The target was pyrroloquinoline quinone biosynthesis protein D from Hyphomicrobiales.

Target sequence: MRPERITITPQCRPCLPRHVRLRFDDLRGTPIVLAPEKVLWPDEISAAILRLCDGTSSVAEIAAELARTYAAPVEEIETDILAFLQDWSDRLLINVNTDHRVSKARS

Starting nanobody, numbered sequentially along the chain like the target: QVQLVESGGGLVQPGGRLRLSCAASGFPDNNWAGQWYRQSPGTERELVAAISPSGHMTDYGDSVKGRFTISRDNAKTTVYLEMNSLKPEDTATYYCSATDNGIRYWGRGTQVTVSS

Structure prediction before any mutation:
Amino acid sequence: MRPERITITPQCRPCLPRHVRLRFDDLRGTPIVLAPEKVLWPDEISAAILRLCDGTSSVAEIAAELARTYAAPVEEIETDILAFLQDWSDRLLINVNTDHRVSKARS
Amino acid sequence: QVQLVESGGGLVQPGGRLRLSCAASGFPDNNWAGQWYRQSPGTERELVAAISPSGHMTDYGDSVKGRFTISRDNAKTTVYLEMNSLKPEDTATYYCSATDNGIRYWGRGTQVTVSS
Repeated sequence: MRPERITITPQCRPCLPRHVRLRFDDLRGTPIVLAPEKVLWPDEISAAILRLCDGTSSVAEIAAELARTYAAPVEEIETDILAFLQDWSDRLLINVNTDHRVSKARS
Repeated sequence: QVQLVESGGGLVQPGGRLRLSCAASGFPDNNWAGQWYRQSPGTERELVAAISPSGHMTDYGDSVKGRFTISRDNAKTTVYLEMNSLKPEDTATYYCSATDNGIRYWGRGTQVTVSS
């Protein structure tokens, strides 16, 4: 049996896994994603979403921020974000990982 | 079967304008992201512009910002690239691309030539 797929919802708090890093490629002047055994060059829309995936903002909160940035309806932005993050989660390039860290921070 | 068909390429003078179209078919819905890429002989294919499925988020390569506009009409399942203030450096084959569920699709390309 396959491991259970994580479904991305507006309440999820996405973050990049420890092995995936969003950086800026100074030579090309573009965003770059470094992952094990591969390098990805996201477009600026993908990069804008990923920059907000800090593990503390929910998808709904990210959508509100980007809706302001693009002067667009938040519901349609949220749909765009959910589709993007679901694809990246299915490829193990995004985790949903937030409130479980509070108790570890105290120890 | 997904197909992307570009049109609207051609020969144009520097400072001119041109509008490319990419007609998409075979997608079950509009939850695909659209992009335009371009390539000149001897160079790598480069991203020109990207647009989200809703059409509300867009982005551009640095060399075309302020001159090119990507848009989409989801009723016609078509992505557009409006190109203004064209330069000889914009001469390339322009490819429509779409991304859906981790799969990338490519059109066959349309030639844009800016004569100097």

All structures and binding outcomes here were computed, and no affinity was measured.

## Candidate 1: positions 52 and 53

Ser52→Gly/Pro53→Phe, in the nanobody's CDR2, was predicted to weaken binding greatly relative to the starting design, the first template. Both original residues lay against target Asp80, and Ser52 hydrogen-bonded to it. The candidate had no reliable pose. Losing the hydroxyl or replacing the rigid proline could have been responsible, but the two effects could not be separated.

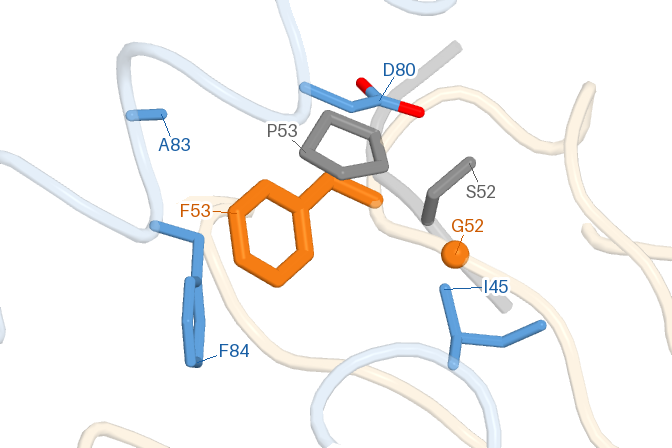
Ser52→Gly/Pro53→Phe near target Asp80, Ala83 and Phe84, with old side chains gray, new ones orange and target residues blue. These views use one predicted model apiece and draw its polar contacts as dashes; the text follows the consensus of the predictions, so the two can differ.

## Candidate 2: position 54

Ser54→Asn scored far below the template. This CDR2 serine had touched target Glu76 and hydrogen-bonded to Asp80 through both backbone and side chain. No dependable complex emerged with asparagine, whose longer side chain may not have suited that close arrangement.

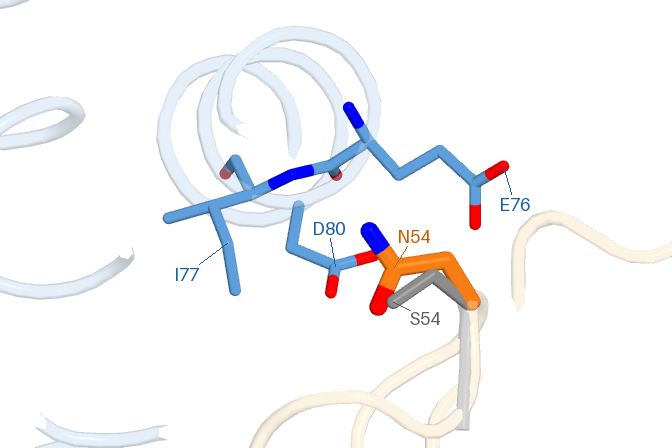
Ser54→Asn overlaid on the earlier pose, near target Glu76, Ile77 and Asp80.

## Candidate 3: position 103

With Ile103→Leu in CDR3, the modelled interaction got weaker. Neither residue made lasting contact with the target, but the nanobody moved and its Gly102 lost a backbone hydrogen bond to target Asp87. The effect was probably indirect, through the shape of the loop.

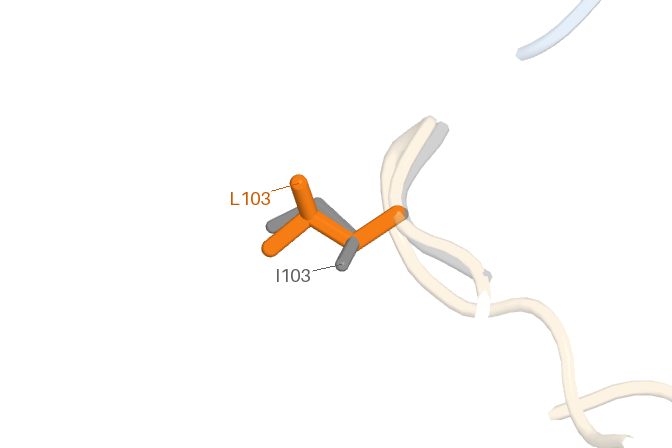
Ile103→Leu, with the old binder overlaid on the new pose and no target residue close enough to draw.

## Candidate 4: position 54

Ser54→Asp was expected to reduce affinity sharply, and its placement on the target was uncertain. It exchanged a hydrogen-bond donor to target Asp80 for a negative charge likely to repel both Asp80 and Glu76. Since neutral asparagine had also fared badly, serine's compact hydroxyl probably mattered beyond charge alone.

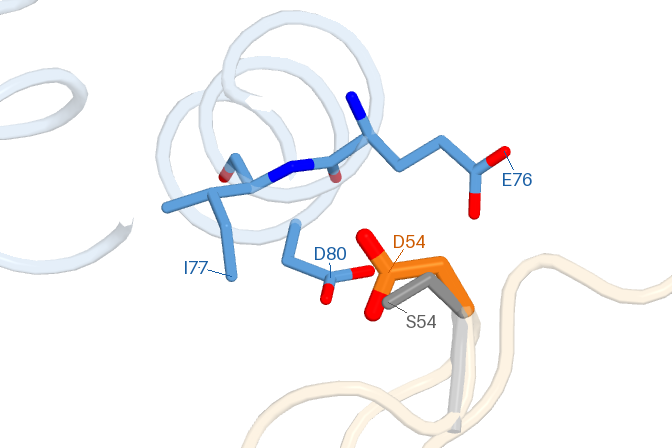
Ser54→Asp overlaid on the earlier pose, near target Glu76, Ile77 and Asp80.

## Candidate 5: positions 52 and 54

Ser52→Arg/Ser54→Val was far inferior by the score. It removed both hydroxyls that had bonded to target Asp80, and no trustworthy pose resulted. Neither mutation could be blamed individually, but adding a positive charge near this acidic patch was not enough to make the pair work.

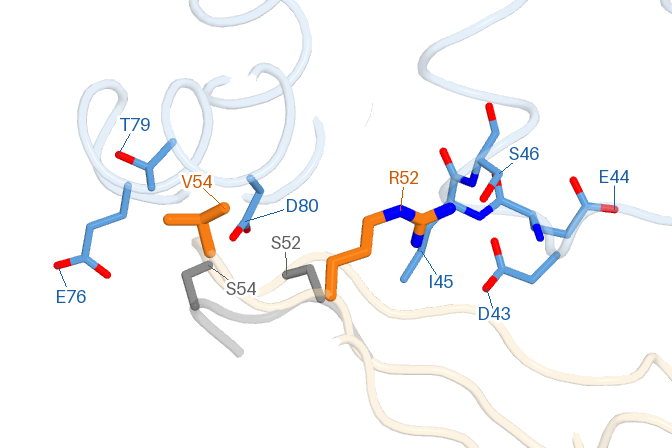
Ser52→Arg/Ser54→Val overlaid on the earlier pose, near target Asp43, Ile45, Glu76 and Asp80.

## Candidate 6: position 102

Gly102→Ala in CDR3 scored about level with the template, which was retained. Glycine's backbone had bonded to target Asp87, whereas alanine, in an altered pose, touched target Leu40 and formed a backbone-to-backbone hydrogen bond with Trp41. Nanobody Ala33 met target Asp43 as Leu47 and Ala50 left it. Gains and losses apparently balanced.

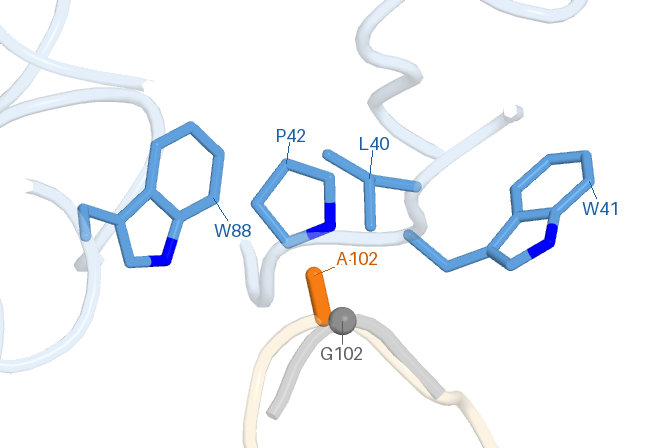
Gly102→Ala near target Leu40, Trp41 and Trp88, with the old binder overlaid on the new pose.

## Candidate 7: positions 56 and 101

His56→Arg/Asn101→Gly was predicted to strengthen binding and became the template. In CDR2, histidine had rested against target Ala72, Pro73 and Glu76, hydrogen-bonding to the last. Arginine gave up the first two but formed a salt bridge with Glu76. In CDR3, asparagine had only grazed target Asp87, while glycine's backbone bonded to Arg91.

The nanobody also resettled, gaining hydrogen bonds from its Thr99 to target Asp43 and from its Gly102 to the target Trp41 backbone. This comparison alone could not apportion the credit.

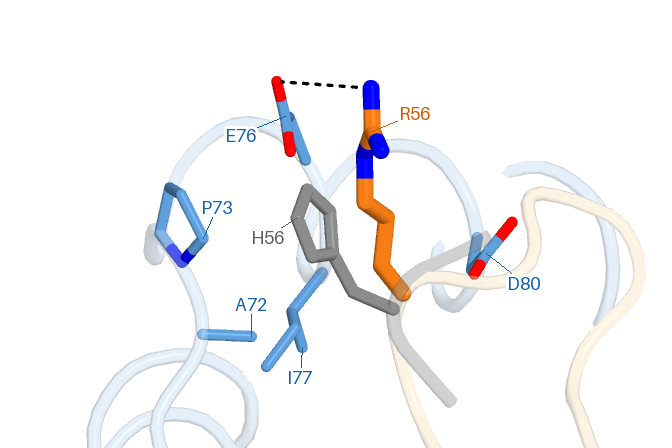
His56→Arg near target Ala72, Pro73, Glu76 and Asp80.

## Candidate 8: position 47

The framework mutation Leu47→Arg left predicted binding essentially unchanged and was not adopted. Leucine had leaned on target Glu44, while arginine scarcely reached it and formed no salt bridge. Small gains around CDR2 came with the loss of the nanobody's Thr99 and Gly102 hydrogen bonds.

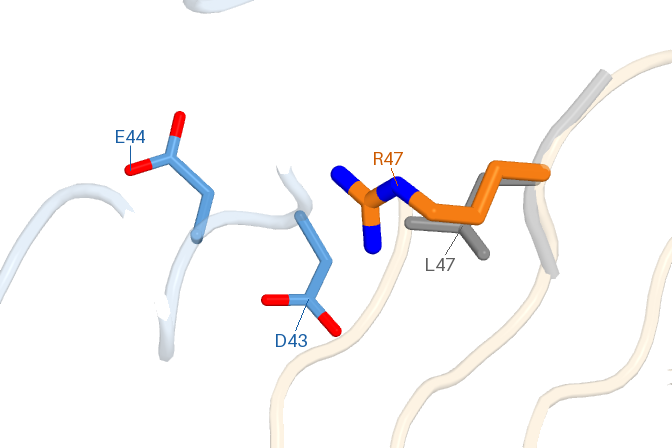
Leu47→Arg near target Asp43 and Glu44, with the old binder overlaid on the new pose.

## Candidate 9: position 101

With the reversion Gly101→Asn, the modelled interaction got much weaker. The backbone bond to target Arg91 disappeared, and asparagine merely brushed target Leu40. Because nanobody Arg56 remained, this showed that glycine was important to the earlier pair, while leaving the arginine's own contribution unsettled.

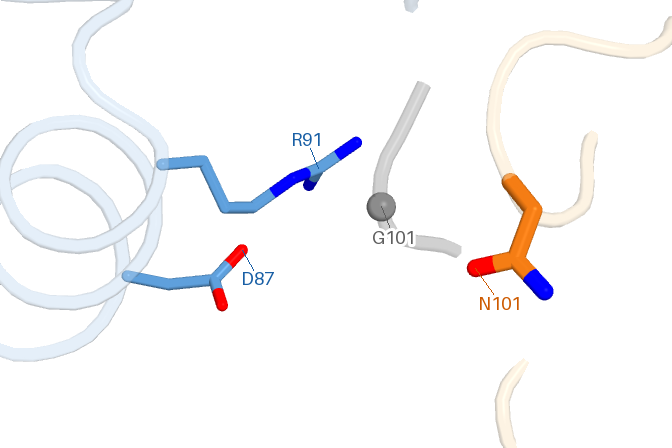
Gly101→Asn near target Asp87 and Arg91.

## Candidate 10: position 50

Ala50→Gln in CDR2 was expected to reduce affinity substantially. Alanine had sat against target Ile45. Glutamine kept that contact and also reached target Glu44, hydrogen-bonding to its backbone. These contacts did not explain the outcome, though fitting a larger polar group there may have carried a cost.

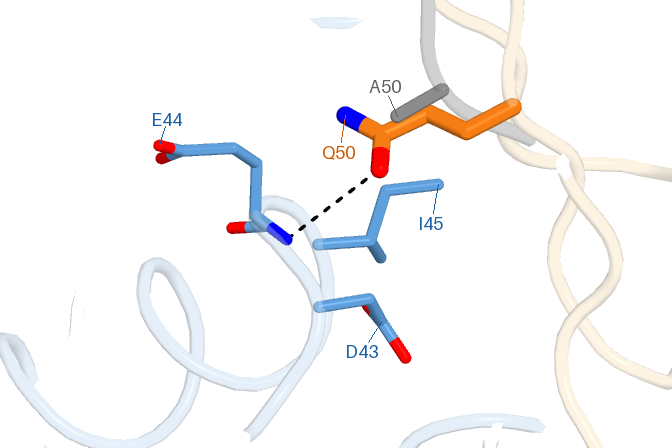
Ala50→Gln near target Asp43, Glu44 and Ile45.

## Candidate 11: position 101

Gly101→Leu scored far below the template. Leucine pressed against target Asp87 in place of glycine's backbone bond to Arg91, and nanobody Thr99 lost its bond to target Asp43. As with asparagine, a sizeable side chain seemed to prevent CDR3 from seating properly.

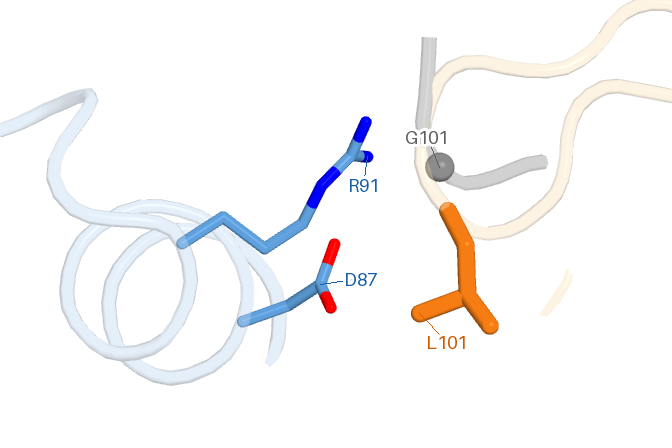
Gly101→Leu near target Asp87 and Arg91.

## Candidate 12: position 101

Gly101→Ala was predicted to weaken binding, though less than asparagine or leucine had. The backbone bond to target Arg91 survived, but nanobody Gln35 lost contact with target Asp43. The series suggested that this position needed minimal bulk, or a backbone shape that glycine adopts most easily.

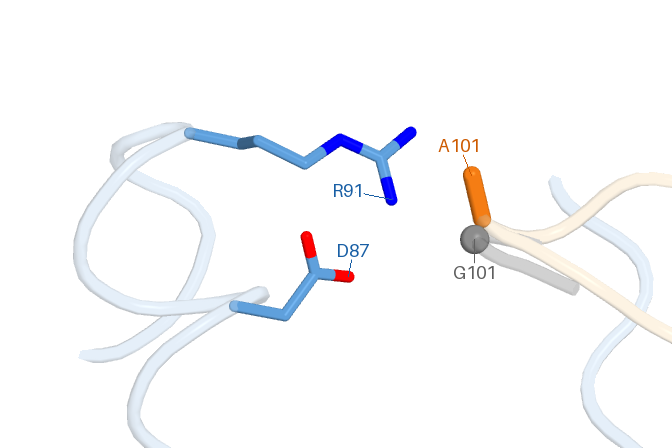
Gly101→Ala near target Asp87 and Arg91.

## Candidate 13: position 102

Gly102→Asp was expected to enhance affinity and was carried forward. Aspartate preserved the backbone pairing with target Trp41 and added a salt bridge to Arg91. Since alanine had made little difference on an earlier template, the charge was the likely advantage. Elsewhere, nanobody Arg56 switched its salt bridge from target Glu76 to Asp80, and Ser52 lost its bond to Asp80.

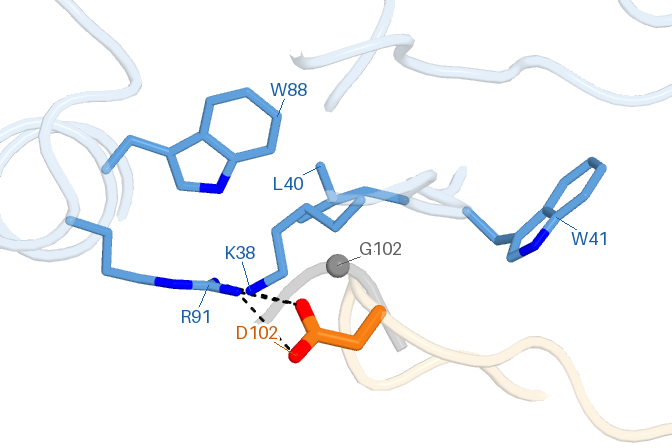
Gly102→Asp near target Lys38, Trp41 and Arg91.

## Candidate 14: positions 53 and 100

Pro53→Arg/Asp100→Arg was superior by the score and became the template. Neither original residue had a persistent target contact in the preceding model. Arg53 in CDR2 now lay against target Phe84, while Arg100 in CDR3 came near the like-charged target Arg91. As the nanobody repositioned, its Ser52 and the Ser54 backbone regained hydrogen bonds to target Asp80. Added positive charge may have suited the largely acidic site, but neither mutation was tested alone.

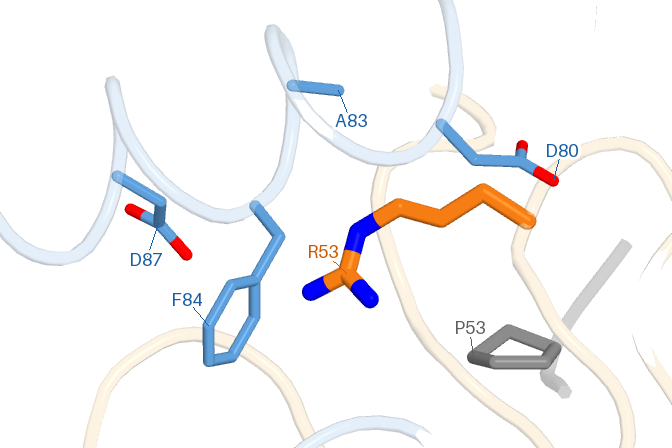
Pro53→Arg near target Asp80, Phe84 and Asp87.

## Candidate 15: position 47

Leu47→Arg, made on this later template, was predicted to strengthen binding and was kept. Leucine now only skimmed target Glu44, and the longer arginine made fuller contact, although without a salt bridge. Nanobody Asn31 gained a hydrogen bond, and Arg53 a salt bridge, to target Asp87. The same mutation had been neutral in candidate 8, so its value apparently depended on the pose set by the intervening mutations.

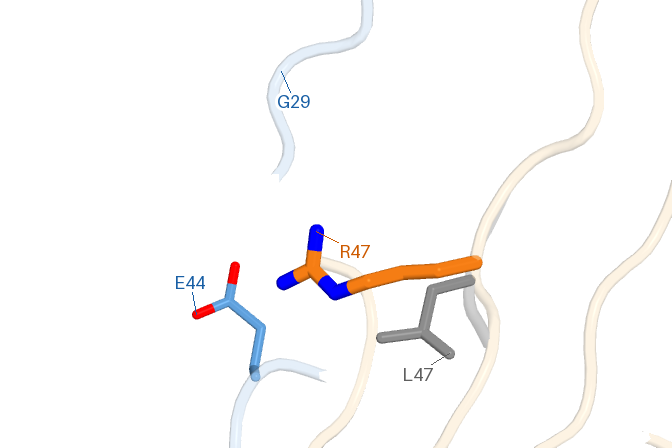
Leu47→Arg near target Gly29 and Glu44.

## Candidate 16: position 31

Asn31→Ser in CDR1 made no appreciable difference to the modelled interaction, and the template stood. The shorter serine lost asparagine's hydrogen bond to target Asp87 and only grazed that residue and Ala83. The nanobody's framework Glu44 gained a salt bridge with target Arg28, which may have compensated.

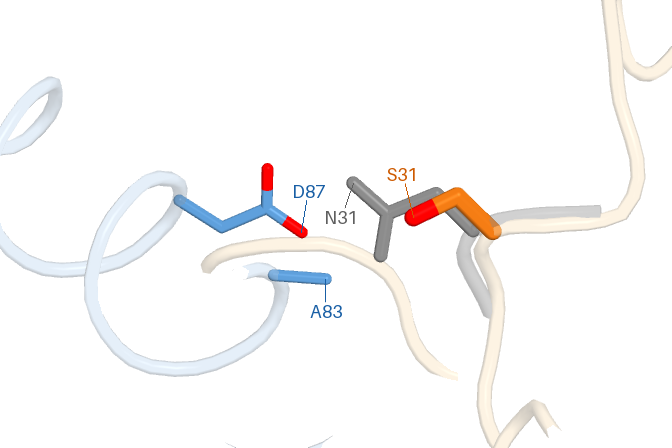
Asn31→Ser near target Ala83 and Asp87.

## Candidate 17: position 51

Ile51→Leu in CDR2 was far inferior by the score. Both residues made only marginal contact with target Ile45, yet the pose changed. Nanobody Asn31 lost its bond to target Asp87, and Gln35 its bond to target Asp43, despite new contacts elsewhere. Isoleucine's branching close to the backbone may have helped hold CDR2 in shape.

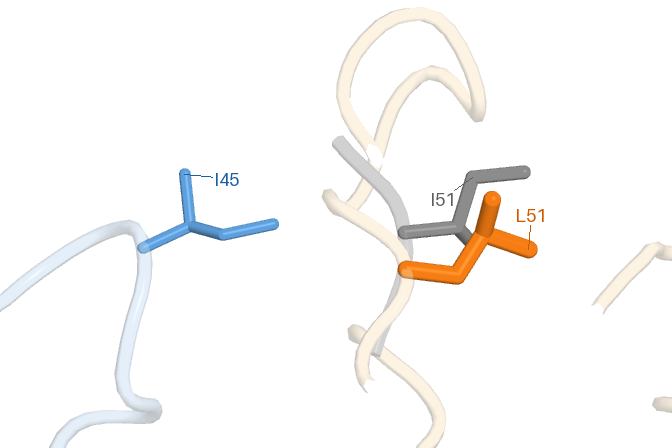
Ile51→Leu near target Ile45.

## Candidate 18: position 31

Asn31→Lys scored much the same as the template and was not kept. Lysine rested on target Ala83 instead of bonding to Asp87, which formed a salt bridge with nanobody Arg100. Together with the serine result, this suggested that the asparagine's hydrogen bond was replaceable.

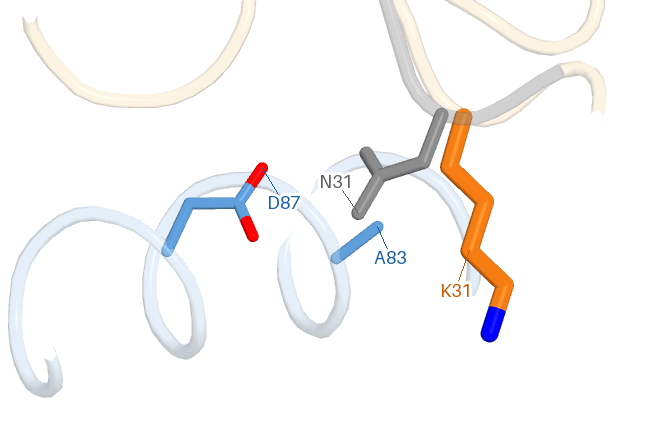
Asn31→Lys near target Ala83 and Asp87.

## Candidate 19: position 100

Arg100→Gln was expected to leave affinity about unchanged, so arginine stayed. Both side chains only brushed target Asp87, with glutamine also skimming Arg91, and nearby contacts were traded without net benefit. A positive charge therefore seemed unnecessary here. The gain in candidate 14 could have come from Arg53, from removing Asp100, or from both.

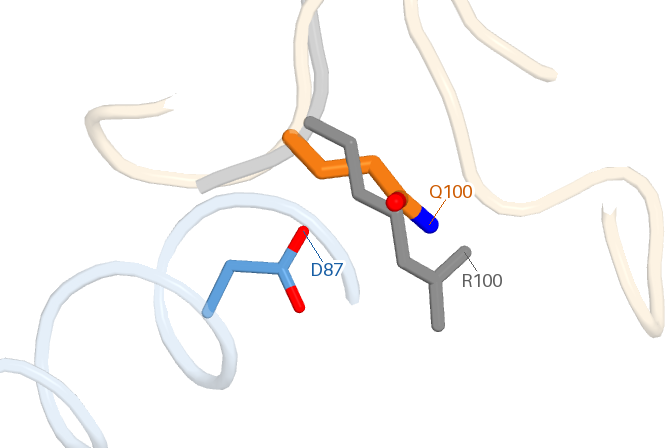
Arg100→Gln near target Asp87.

## The final design

Candidate 15 was the best overall, scoring far above the starting nanobody with a confidently predicted interface. It carried Leu47→Arg/Pro53→Arg/His56→Arg/Asp100→Arg/Asn101→Gly/Gly102→Asp.

Final sequence: QVQLVESGGGLVQPGGRLRLSCAASGFPDNNWAGQWYRQSPGTERERVAAISRSGRMTDYGDSVKGRFTISRDNAKTTVYLEMNSLKPEDTATYYCSATRGDIRYWGRGTQVTVSS

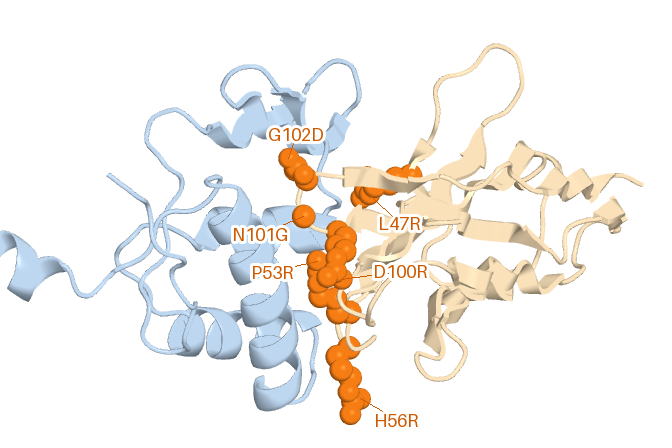
The final complex, with the target pale blue, the nanobody pale orange and side chains that differ from the start as orange spheres.

## What the predictions favored

The predictions favored hydrogen-bond donors and positive charge along the target's acidic helical face. Nanobody Ser52 and Ser54 held target Asp80, flanked by salt bridges from Arg56 to target Glu76 and from Arg53 to target Asp87. Hydrophobic contact came from nanobody Met57, never varied, against target Ile45, Leu66, Tyr70 and Ile77. Nanobody Gln35 and Ala50 met target Asp43, and Arg47 against target Glu44 helped only on the later template.

CDR3 called for different chemistry. Glycine was preferred at 101, where its backbone bonded to target Asp87 and Trp88 in the final model. An aspartate at 102 suited the basic patch of target Lys38 and Arg91, forming salt bridges with both.

The predictions argued against replacing nanobody Ser54, adding a side chain at 101, or enlarging Ala50 to glutamine. They also disfavored swapping Ile51 or Ile103 for leucine, even though those residues hardly met the target. Positions 31 and 100 accepted the alternatives tried on the final template and looked the most open to variation.